# Substitutions in a minibinder against a Ponticaulis YbjN domain-containing protein

The target is a YbjN domain-containing protein from Ponticaulis.

Target sequence: MANADPFRIQDLKAELLENGIENVSEAILYGQPMISGRMNRFAFNVGLRDCARMNSDDDLYCTEAAFKSCAVIIPNRSRQDFLELTNKYKLSRRMGYMALDDREQLGTLLCVQNNSFFNDENILDFDEIELWSQTVEDFRSFLIDEAVELLDMSVL

Starting minibinder: HKSRLERRLDRVERTAEAEGDEEVLEALERRVELKKEIAAARAKIAAAKEAGDDEGAEEAEEEYKALRQEKKKVMIILYNALPPEGQDQ

A model of the two together, with the target as the first chain:
């Protein structure tokens, strides 16, 4: 694409493994290529966009990556109560935005996701990946602090 | 034009300068140095493997791992210096 320098998906996978993401694998979800994995008991997904394979190189190159981690929760509070938690997260935590997703077939989710912008040249700044592992830990600690009950499922 | 992370870190730098927070200022400077040193260590690993130099590759990999551990500590300091997301532009 004319607007961004693509990153090589294998470099992204290697960096995720360096940051403690487990079971890193490629998948296609709703026609979108993605990388999935786990961090502790939370799902970890990187949605990929604007992807192409280069000439004789069999590697996939993409320009956009969106990071997301979700917890499947027990919806024992009102929807408004959970929405208030998402606002509290935004006002108190360093990185990421929490969202309630109760439209998924997999149940009720609380997710943390990053902003998908990297740098002005659209080059993936791998430093955001190092910060992402801390973001997932902050998300986990926030759910514990707010006594959010999780299902015992570990996969989304 | 700068990435969102770099814009946030520029603001962190200005705040640390105003407050005299030397730990954060040192971490910002060390992040830049570590990015260069890590890239150089990766190049050493690749060159040693291409040359079939197993001892050189092992030494360069140990250097790389030590640099990555130091960078994780540096990035934790910078993470904790970031303002909450809702207060960032």
């Amino acid at each position: 694409m004319a607007n961004a320098d693509p990153f090589r998906i294998q470099d992204l996978k290697a960096e995720l493994l360096e940051n403690g993401i487990e079971n890193v694998s490629e998948a296609i979800l709703y026609g979108q290529p993605m990388i999935s994995g786990r961090m502790n008991r939370f799902a970890f997904n990187v949605g990929l966009r604007d992807c192409a394979r280069m000439n004789s190189d069999d590697d996939l190159y993409c320009t956009e990556a969106a990071f997301k981690s979700c917890a499947v929760i027990i919806p024992n509070r009102s929807r408004q109560d959970f929405l208030e938690l998402t606002n509290k997260y935004k006002l108190s935590r360093r990185m990421g935005y929490m969202a309630l997703d109760d439209r998924e077939q997999l149940g009720t989710l609380l997710c943390v996701q990053n902003n998908s912008f990297f740098n002005d040249e659209n080059i993936l700044d791998f430093d955001e990946i190092e910060l992402w592992s801390q973001t997932v830990e902050d998300f986990r600690s926030f759910l514990i602090d707010e006594a959010v009950e999780l299902l015992d499922m570990s996969v989304l | 034009h700068k990435s969102r992370l770099e814009r946030r870190l520029d603001r962190v730098e200005r705040t640390a300068e105003a407050e005299g927070d030397e730990e954060v200022l040192e971490a910002l400077e060390r992040r830049v140095e570590l990015k260069k040193e890590i890239a150089a260590a990766r190049a050493k690993i690749a060159a040693a493997k291409e040359a079939g130099d197993d001892e050189g590759a092992e030494e360069a990999e140990e250097e790389y791992k030590a640099l990555r551990q130091e960078k994780k500590k540096v990035m934790i300091i910078l993470y904790n210096a970031l303002p909450p997301e809702g207060q960032d532009q």

All complexes described here were modeled, and every binding outcome is a prediction, not a measurement.

## 1. M75R

Met75, in the binder's third helix, rested against the target's Asp127, Glu130 and Leu131. The interaction between the target and the M75R variant was predicted to suffer greatly, and no reliable pose emerged. Despite the nearby acids, this site probably needed a nonpolar side chain, since burying a charge against leucine is costly.

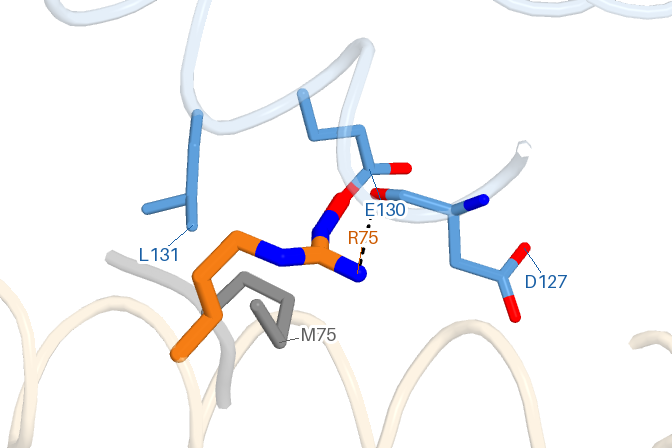
M75R beside target Asp127, Glu130 and Leu131, with the old side chain gray, the new one orange and target residues blue. Only one of the repeated predictions is pictured each time, with dashes for its possible hydrogen bonds; the description keeps to bonds found in a majority of the models.

## 2. R4Q+R7Y+Y79M+P83W

Binder Tyr79, in the third helix, lay against target Arg94, Met95, Leu131, Gln134 and Thr135 and hydrogen-bonded to Asp138. Binder Arg4 touched target Asn115, Pro83 grazed target Arg94, and Arg7 had no lasting partner.

Checked in silico, this candidate looked like a large downgrade, with no dependable placement. Losing the tyrosine's ring and hydroxyl was a plausible cause, though no substitution was isolated.

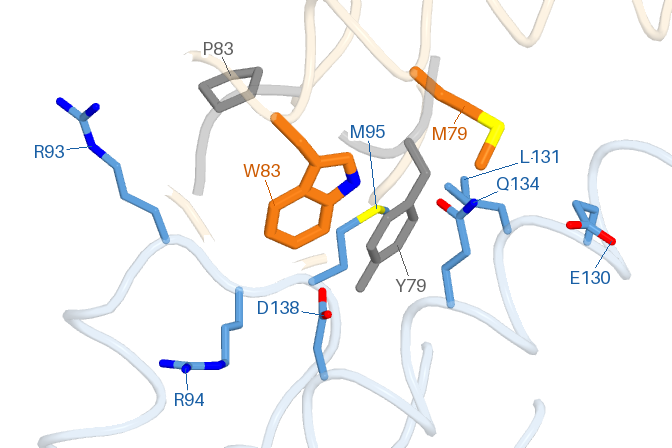
Y79M and P83W with target Arg93, Arg94, Met95, Glu130, Leu131, Gln134 and Asp138.

## 3. H1L

His1, the binder's first residue, made no steady contact. Once H1L was introduced, the predicted interaction persisted essentially unaltered. The leucine touched target Ala2, while binder Glu85 lost its packing on target Gly96. A small contact between flexible chain ends was probably worth little, and the starting design was kept.

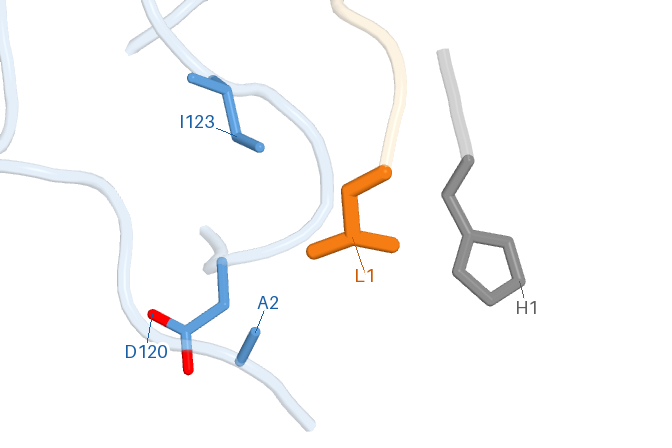
H1L near target Ala2, Asp120 and Ile123.

## 4. Y64F+K71L

In the binder's third helix, Tyr64 brushed target Glu18, and Lys71 formed salt bridges with target Asp127 and Glu130. Our model estimated that Y64F+K71L did not appreciably change binding.

Both new side chains packed on target Phe126, as did binder Ile38 and Arg68. Nonpolar contact may have offset the lost salt bridges, but the pair was not retained.

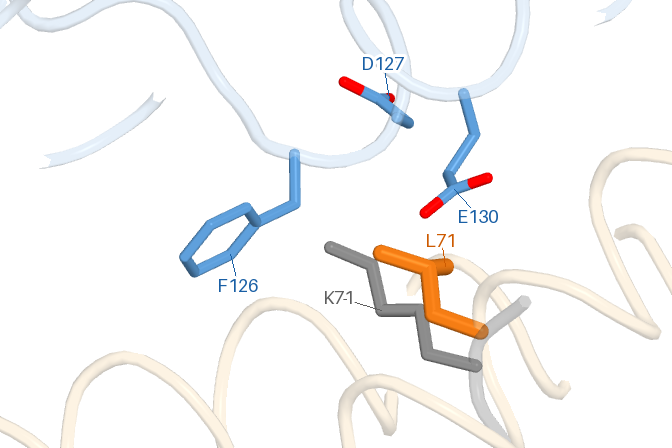
K71L with target Phe126, Asp127 and Glu130.

## 5. R31D+N80E

Arg31, in the binder's second helix, paired with target Asp125 and Asp127, while binder Asn80 hardly reached target Arg94. Following R31D+N80E, the binder was predicted to bind more weakly.

Binder Glu80 gained a salt bridge to target Arg94, but Asp31 now faced the like charge of target Asp127. Repulsion at this acidic patch probably outweighed the gain.

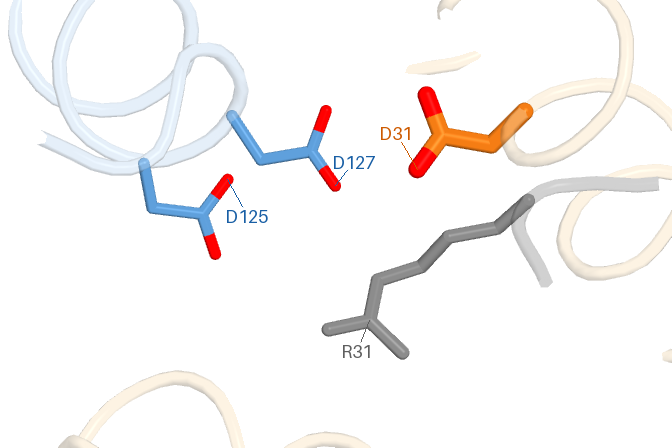
R31D opposite target Asp125 and Asp127.

## 6. K35Y+P83H

Binder Lys35, one helical turn beyond Arg31, also paired with target Asp125 and Asp127. Pro83, in the binder's tail, skimmed target Arg94. K35Y+P83H probably left the binder holding the target far less tightly, according to the model, which found no trustworthy pose. Either losing the positive charge or loosening the tail could have been responsible.

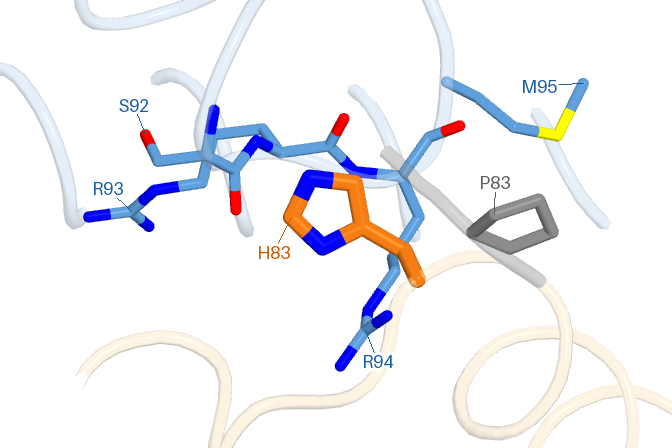
P83H, overlaid on the earlier design's pose, with target Ser92, Arg93, Arg94 and Met95.

## 7. H1R+S3E+R68K+Y79L

Binder Arg68, in the third helix, formed salt bridges with target Glu15, Glu18 and Glu130, and Tyr79 spanned the surface from target Arg94 to Asp138. Binder Ser3 grazed target Asp125, and His1 was free.

The interaction between the target and this variant was predicted to suffer severely, and the binder could not be placed with confidence. Suspicion again fell on position 79, since leucine cannot reproduce tyrosine's reach or hydrogen bond, but the other substitutions could have contributed.

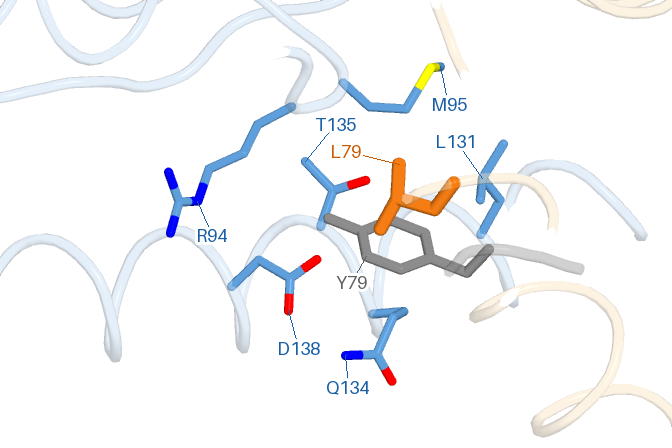
Y79L with target Arg94, Met95, Leu131, Gln134, Thr135 and Asp138.

## 8. R42Y

Arg42, in the binder's second helix, formed a salt bridge with target Glu15. Checked in silico, R42Y looked like a wash. The tyrosine packed on target Leu124, and binder Lys71 gained a salt bridge to target Asp125 as binder Arg31 lost its own. The Glu15 pairing seemed replaceable, and the starting design stayed.

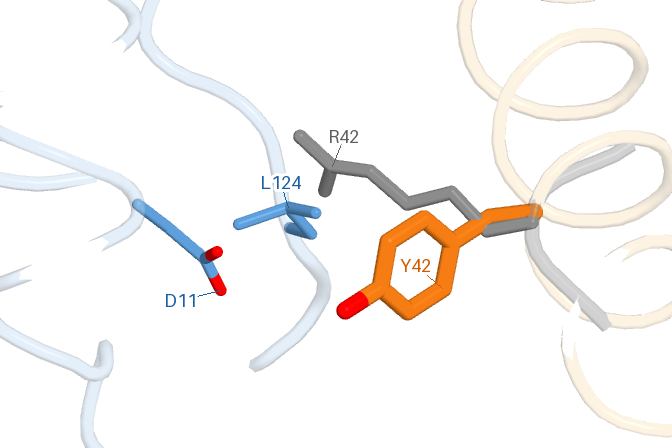
R42Y near target Asp11 and Leu124, with the old binder overlaid on the new pose.

## 9. M75L+N80D

Binder Met75 packed on target Asp127, Glu130 and Leu131, and binder Asn80 lay at the fringe of target Arg94. Once M75L+N80D was introduced, the modeled interaction stayed about as strong.

Binder Leu75 kept the target's acids but lost Leu131, and binder Asp80 made a backbone hydrogen bond to target Arg94. The pair was not adopted, but the contrast with M75R suggested that position 75 accepted another nonpolar residue more readily than a charge.

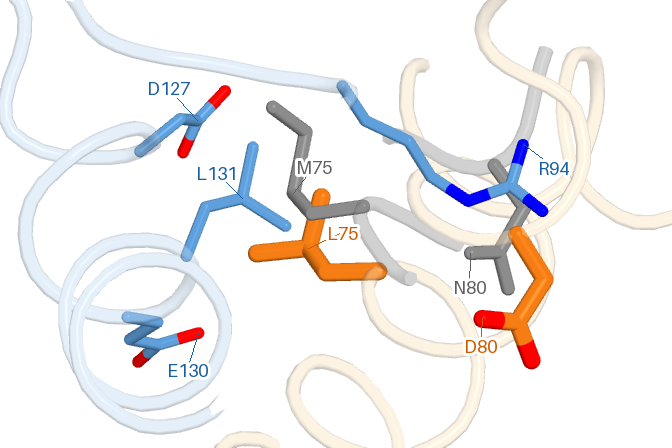
M75L and N80D with target Arg94, Asp127, Glu130 and Leu131.

## 10. R68I

Binder Arg68 reached target Glu15, Glu18 and Glu130. Our model estimated that R68I left binding about the same, so it was not kept. The isoleucine made no steady contact, while binder Lys72 settled against target Glu130. Exposed salt bridges often add little because water competes for the charges, which may explain why these were dispensable.

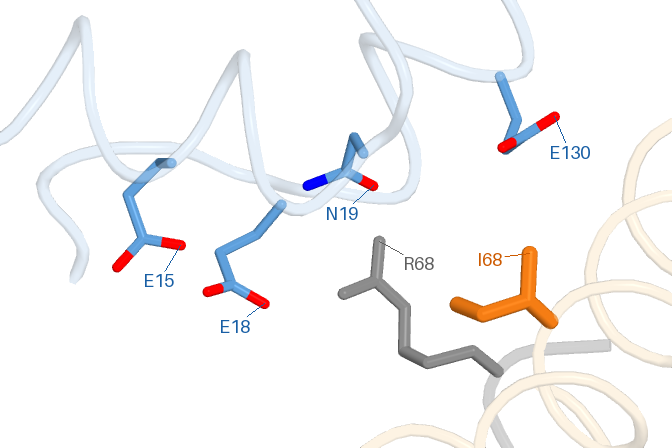
R68I with target Glu15, Glu18, Asn19 and Glu130.

## 11. L5K+R7Q

Leu5, in the binder's first helix, nestled among target Asp125, Asp127, Glu128 and Leu131, whereas binder Arg7 had no regular partner. Following L5K+R7Q, predicted binding was much weaker, with no credible pose. The lysine was the likelier cause, perhaps because, like Arg75, it brought a charge up against target Leu131.

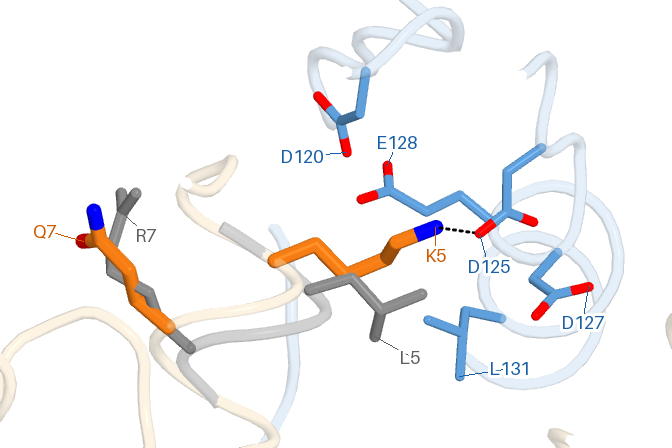
L5K and R7Q with target Asp120, Asp125, Asp127, Glu128 and Leu131.

## 12. K2R+R7Q+R8Y+P84S

Binder Arg8, in the first helix, hydrogen-bonded to the backbone of target Arg94, and Pro84, in the tail, rested on target Leu91 and Ser92. Binder Lys2 and Arg7 lacked steady contacts.

This candidate probably bound less tightly, by the model's estimate, and its pose was uncertain. Two supports for the target segment from Leu91 to Arg94 had changed together, so neither could be singled out.

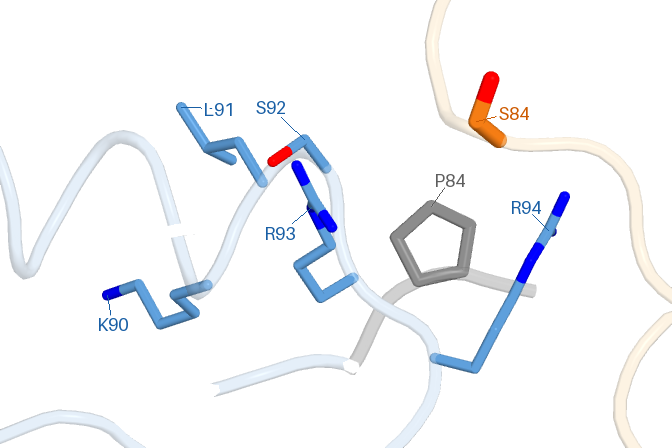
P84S, overlaid on the earlier design's pose, with target Lys90, Leu91, Ser92, Arg93 and Arg94.

## 13. R68K+E85Q

Binder Arg68 paired with target Glu15, Glu18 and Glu130. Glu85, in the binder's tail, hydrogen-bonded to the backbone of target Arg93 and Gly96 and packed on Met95, Gly96 and Tyr97. The interaction between the target and the R68K+E85Q variant was predicted to benefit, making it the best design so far.

Binder Lys68 kept only the bridge to target Glu15. Gln85 added a hydrogen bond to the backbone of target Arg93 and packed on Arg94 and Met95, while binder Tyr79 gained a backbone hydrogen bond to target Arg94. An amide can donate hydrogen bonds where a carboxylate cannot, which may have suited this loop, although E85Q was never tested alone.

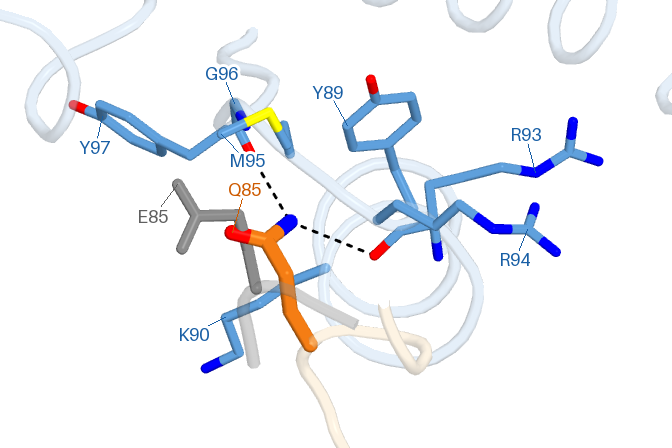
E85Q with target Tyr89, Lys90, Arg93, Arg94, Met95, Gly96 and Tyr97.

## 14. K71G

In the best design so far, binder Lys71 packed and formed a salt bridge against target Asp127. Checked in silico, K71G looked like an upgrade, and it was carried forward.

The glycine scarcely touched target Phe126, but binder Leu34, Lys35 and Ile38 now packed on that ring. Removing the side chain probably made room for Phe126 to meet the second helix. Leucine in candidate 4 had also dropped the charge without a predicted gain, suggesting that space mattered more.

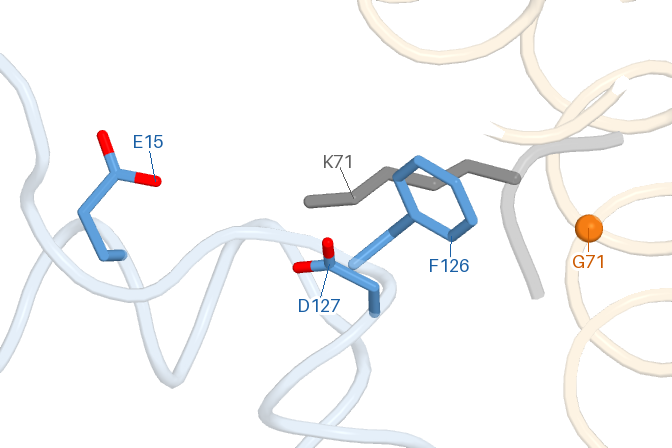
K71G with target Glu15, Phe126 and Asp127.

## 15. H1R+S3N+L5H+A39R

Of these binder residues, only Leu5 held a steady contact, with target Leu131. Once H1R+S3N+L5H+A39R was introduced, the predicted interaction strengthened, giving a new best design so far.

Binder Asn3 packed on target Ser116 and hydrogen-bonded to the backbone of Phe117, in a strand. Binder His5 touched target Glu128 as well as Leu131, and its mostly neutral ring may have suited that mixed surface better than lysine had. Binder Arg1 only brushed target Ala2 and Arg39 found no partner, so positions 3 and 5 were the likelier contributors.

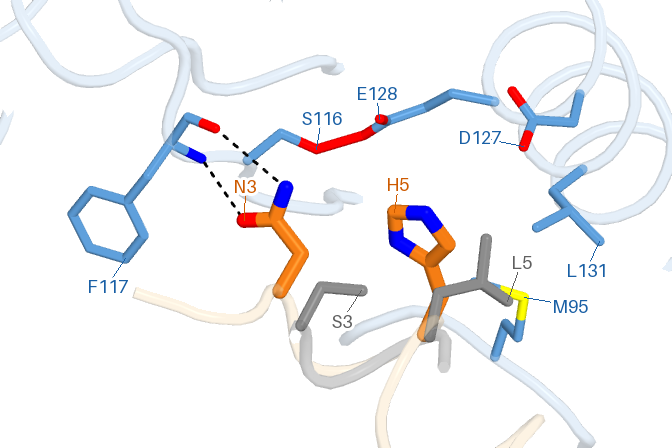
L5H and S3N with target Met95, Ser116, Phe117, Asp127, Glu128 and Leu131.

## 16. H5R+R42N+L82S+P83D

Binder His5 lay on target Glu128 and Leu131, and Arg42 paired with target Glu15 and Glu18. In the binder's tail, Leu82 packed on target Arg94 and Met95 and made a backbone hydrogen bond to Arg94, which Pro83 grazed.

Our model estimated that this candidate sharply diminished binding, and it gave no reliable pose. A long cation at position 5 echoed candidate 11, but losing the nonpolar Leu82 was also a reasonable explanation.

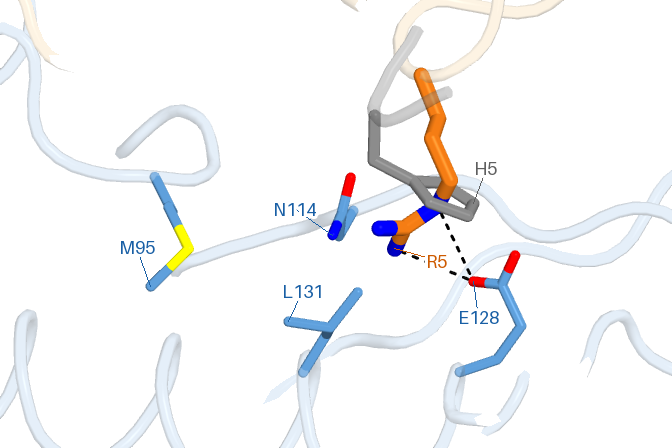
H5R with target Met95, Asn114, Glu128 and Leu131.

## 17. N3E+K35T+Y79L+Q85F

Binder Asn3 held the target's strand at Phe117, and Lys35 lay along target Asp125, Phe126 and Asp127. Binder Tyr79 and Gln85 both gripped the target's Arg94 loop, with Tyr79 also reaching Asp138.

Following these substitutions, the binder was predicted to bind far more weakly, and its position was unresolved. With several anchors altered at once, the loss could not be apportioned.

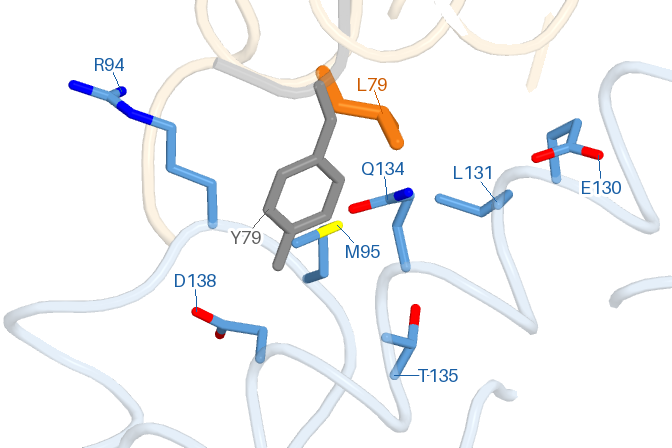
Y79L with target Arg94, Met95, Glu130, Leu131, Gln134, Thr135 and Asp138.

## 18. L82F

Binder Leu82 packed on target Arg94 and Met95. L82F probably left predicted binding just as tight, and it was not kept. The phenylalanine retained the backbone hydrogen bond to target Arg94 and the packing on Met95 but no longer packed on Arg94, while binder Asn3 gained a hydrogen bond to target Glu128. Extra bulk apparently fitted without helping.

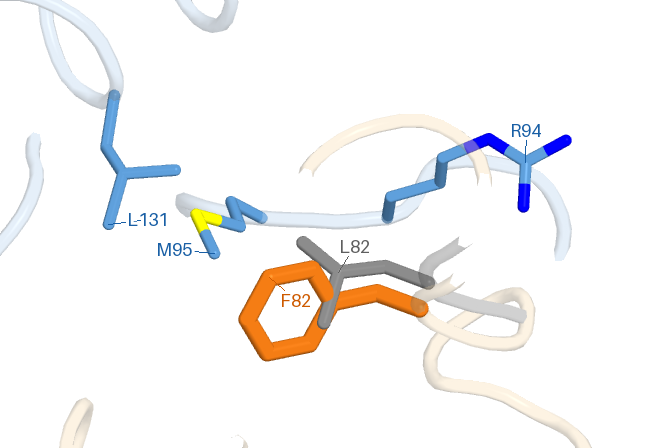
L82F with target Arg94, Met95 and Leu131.

## The final design

Candidate 15 was the best overall, carrying H1R+S3N+L5H+A39R+R68K+K71G+E85Q. Its modeled interface was confident, and it was predicted to bind far better than the starting design.

Final sequence: RKNRHERRLDRVERTAEAEGDEEVLEALERRVELKKEIRAARAKIAAAKEAGDDEGAEEAEEEYKALKQEGKKVMIILYNALPPQGQDQ

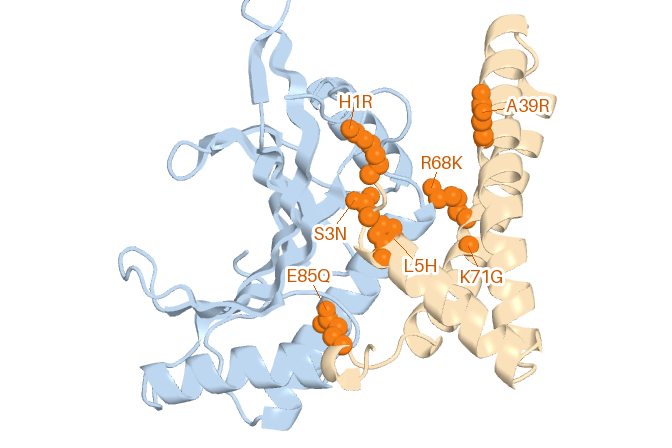
The final complex, with the target pale blue, the binder pale orange and side chains that differ from the start shown as orange spheres.

## What this target wants from a binder

The predictions favored a nonpolar residue at binder position 75, beside target Leu131, and tyrosine at 79, linking the target's Arg94 loop to Asp138. Every candidate that replaced Tyr79 fared far worse in the model, though always alongside other substitutions. Along that target loop, the favored binder tail had a large nonpolar residue at 82, proline at 84 and glutamine at 85, with binder Arg8 bonding to the loop's backbone.

The model also favored glycine at binder position 71, apparently leaving room for Leu34 and Ile38 to meet target Phe126, and positive residues at 31 and 35 facing target Asp127. Binder Asn3 and His5, gained together, suited the target's Phe117 strand and the edge of Leu131. The salt bridges from binder positions 42 and 68 appeared optional.

The predictions argued against arginine at binder position 75 and, less conclusively, against long cations at 5, an acid at 31 and the replacement of Lys35.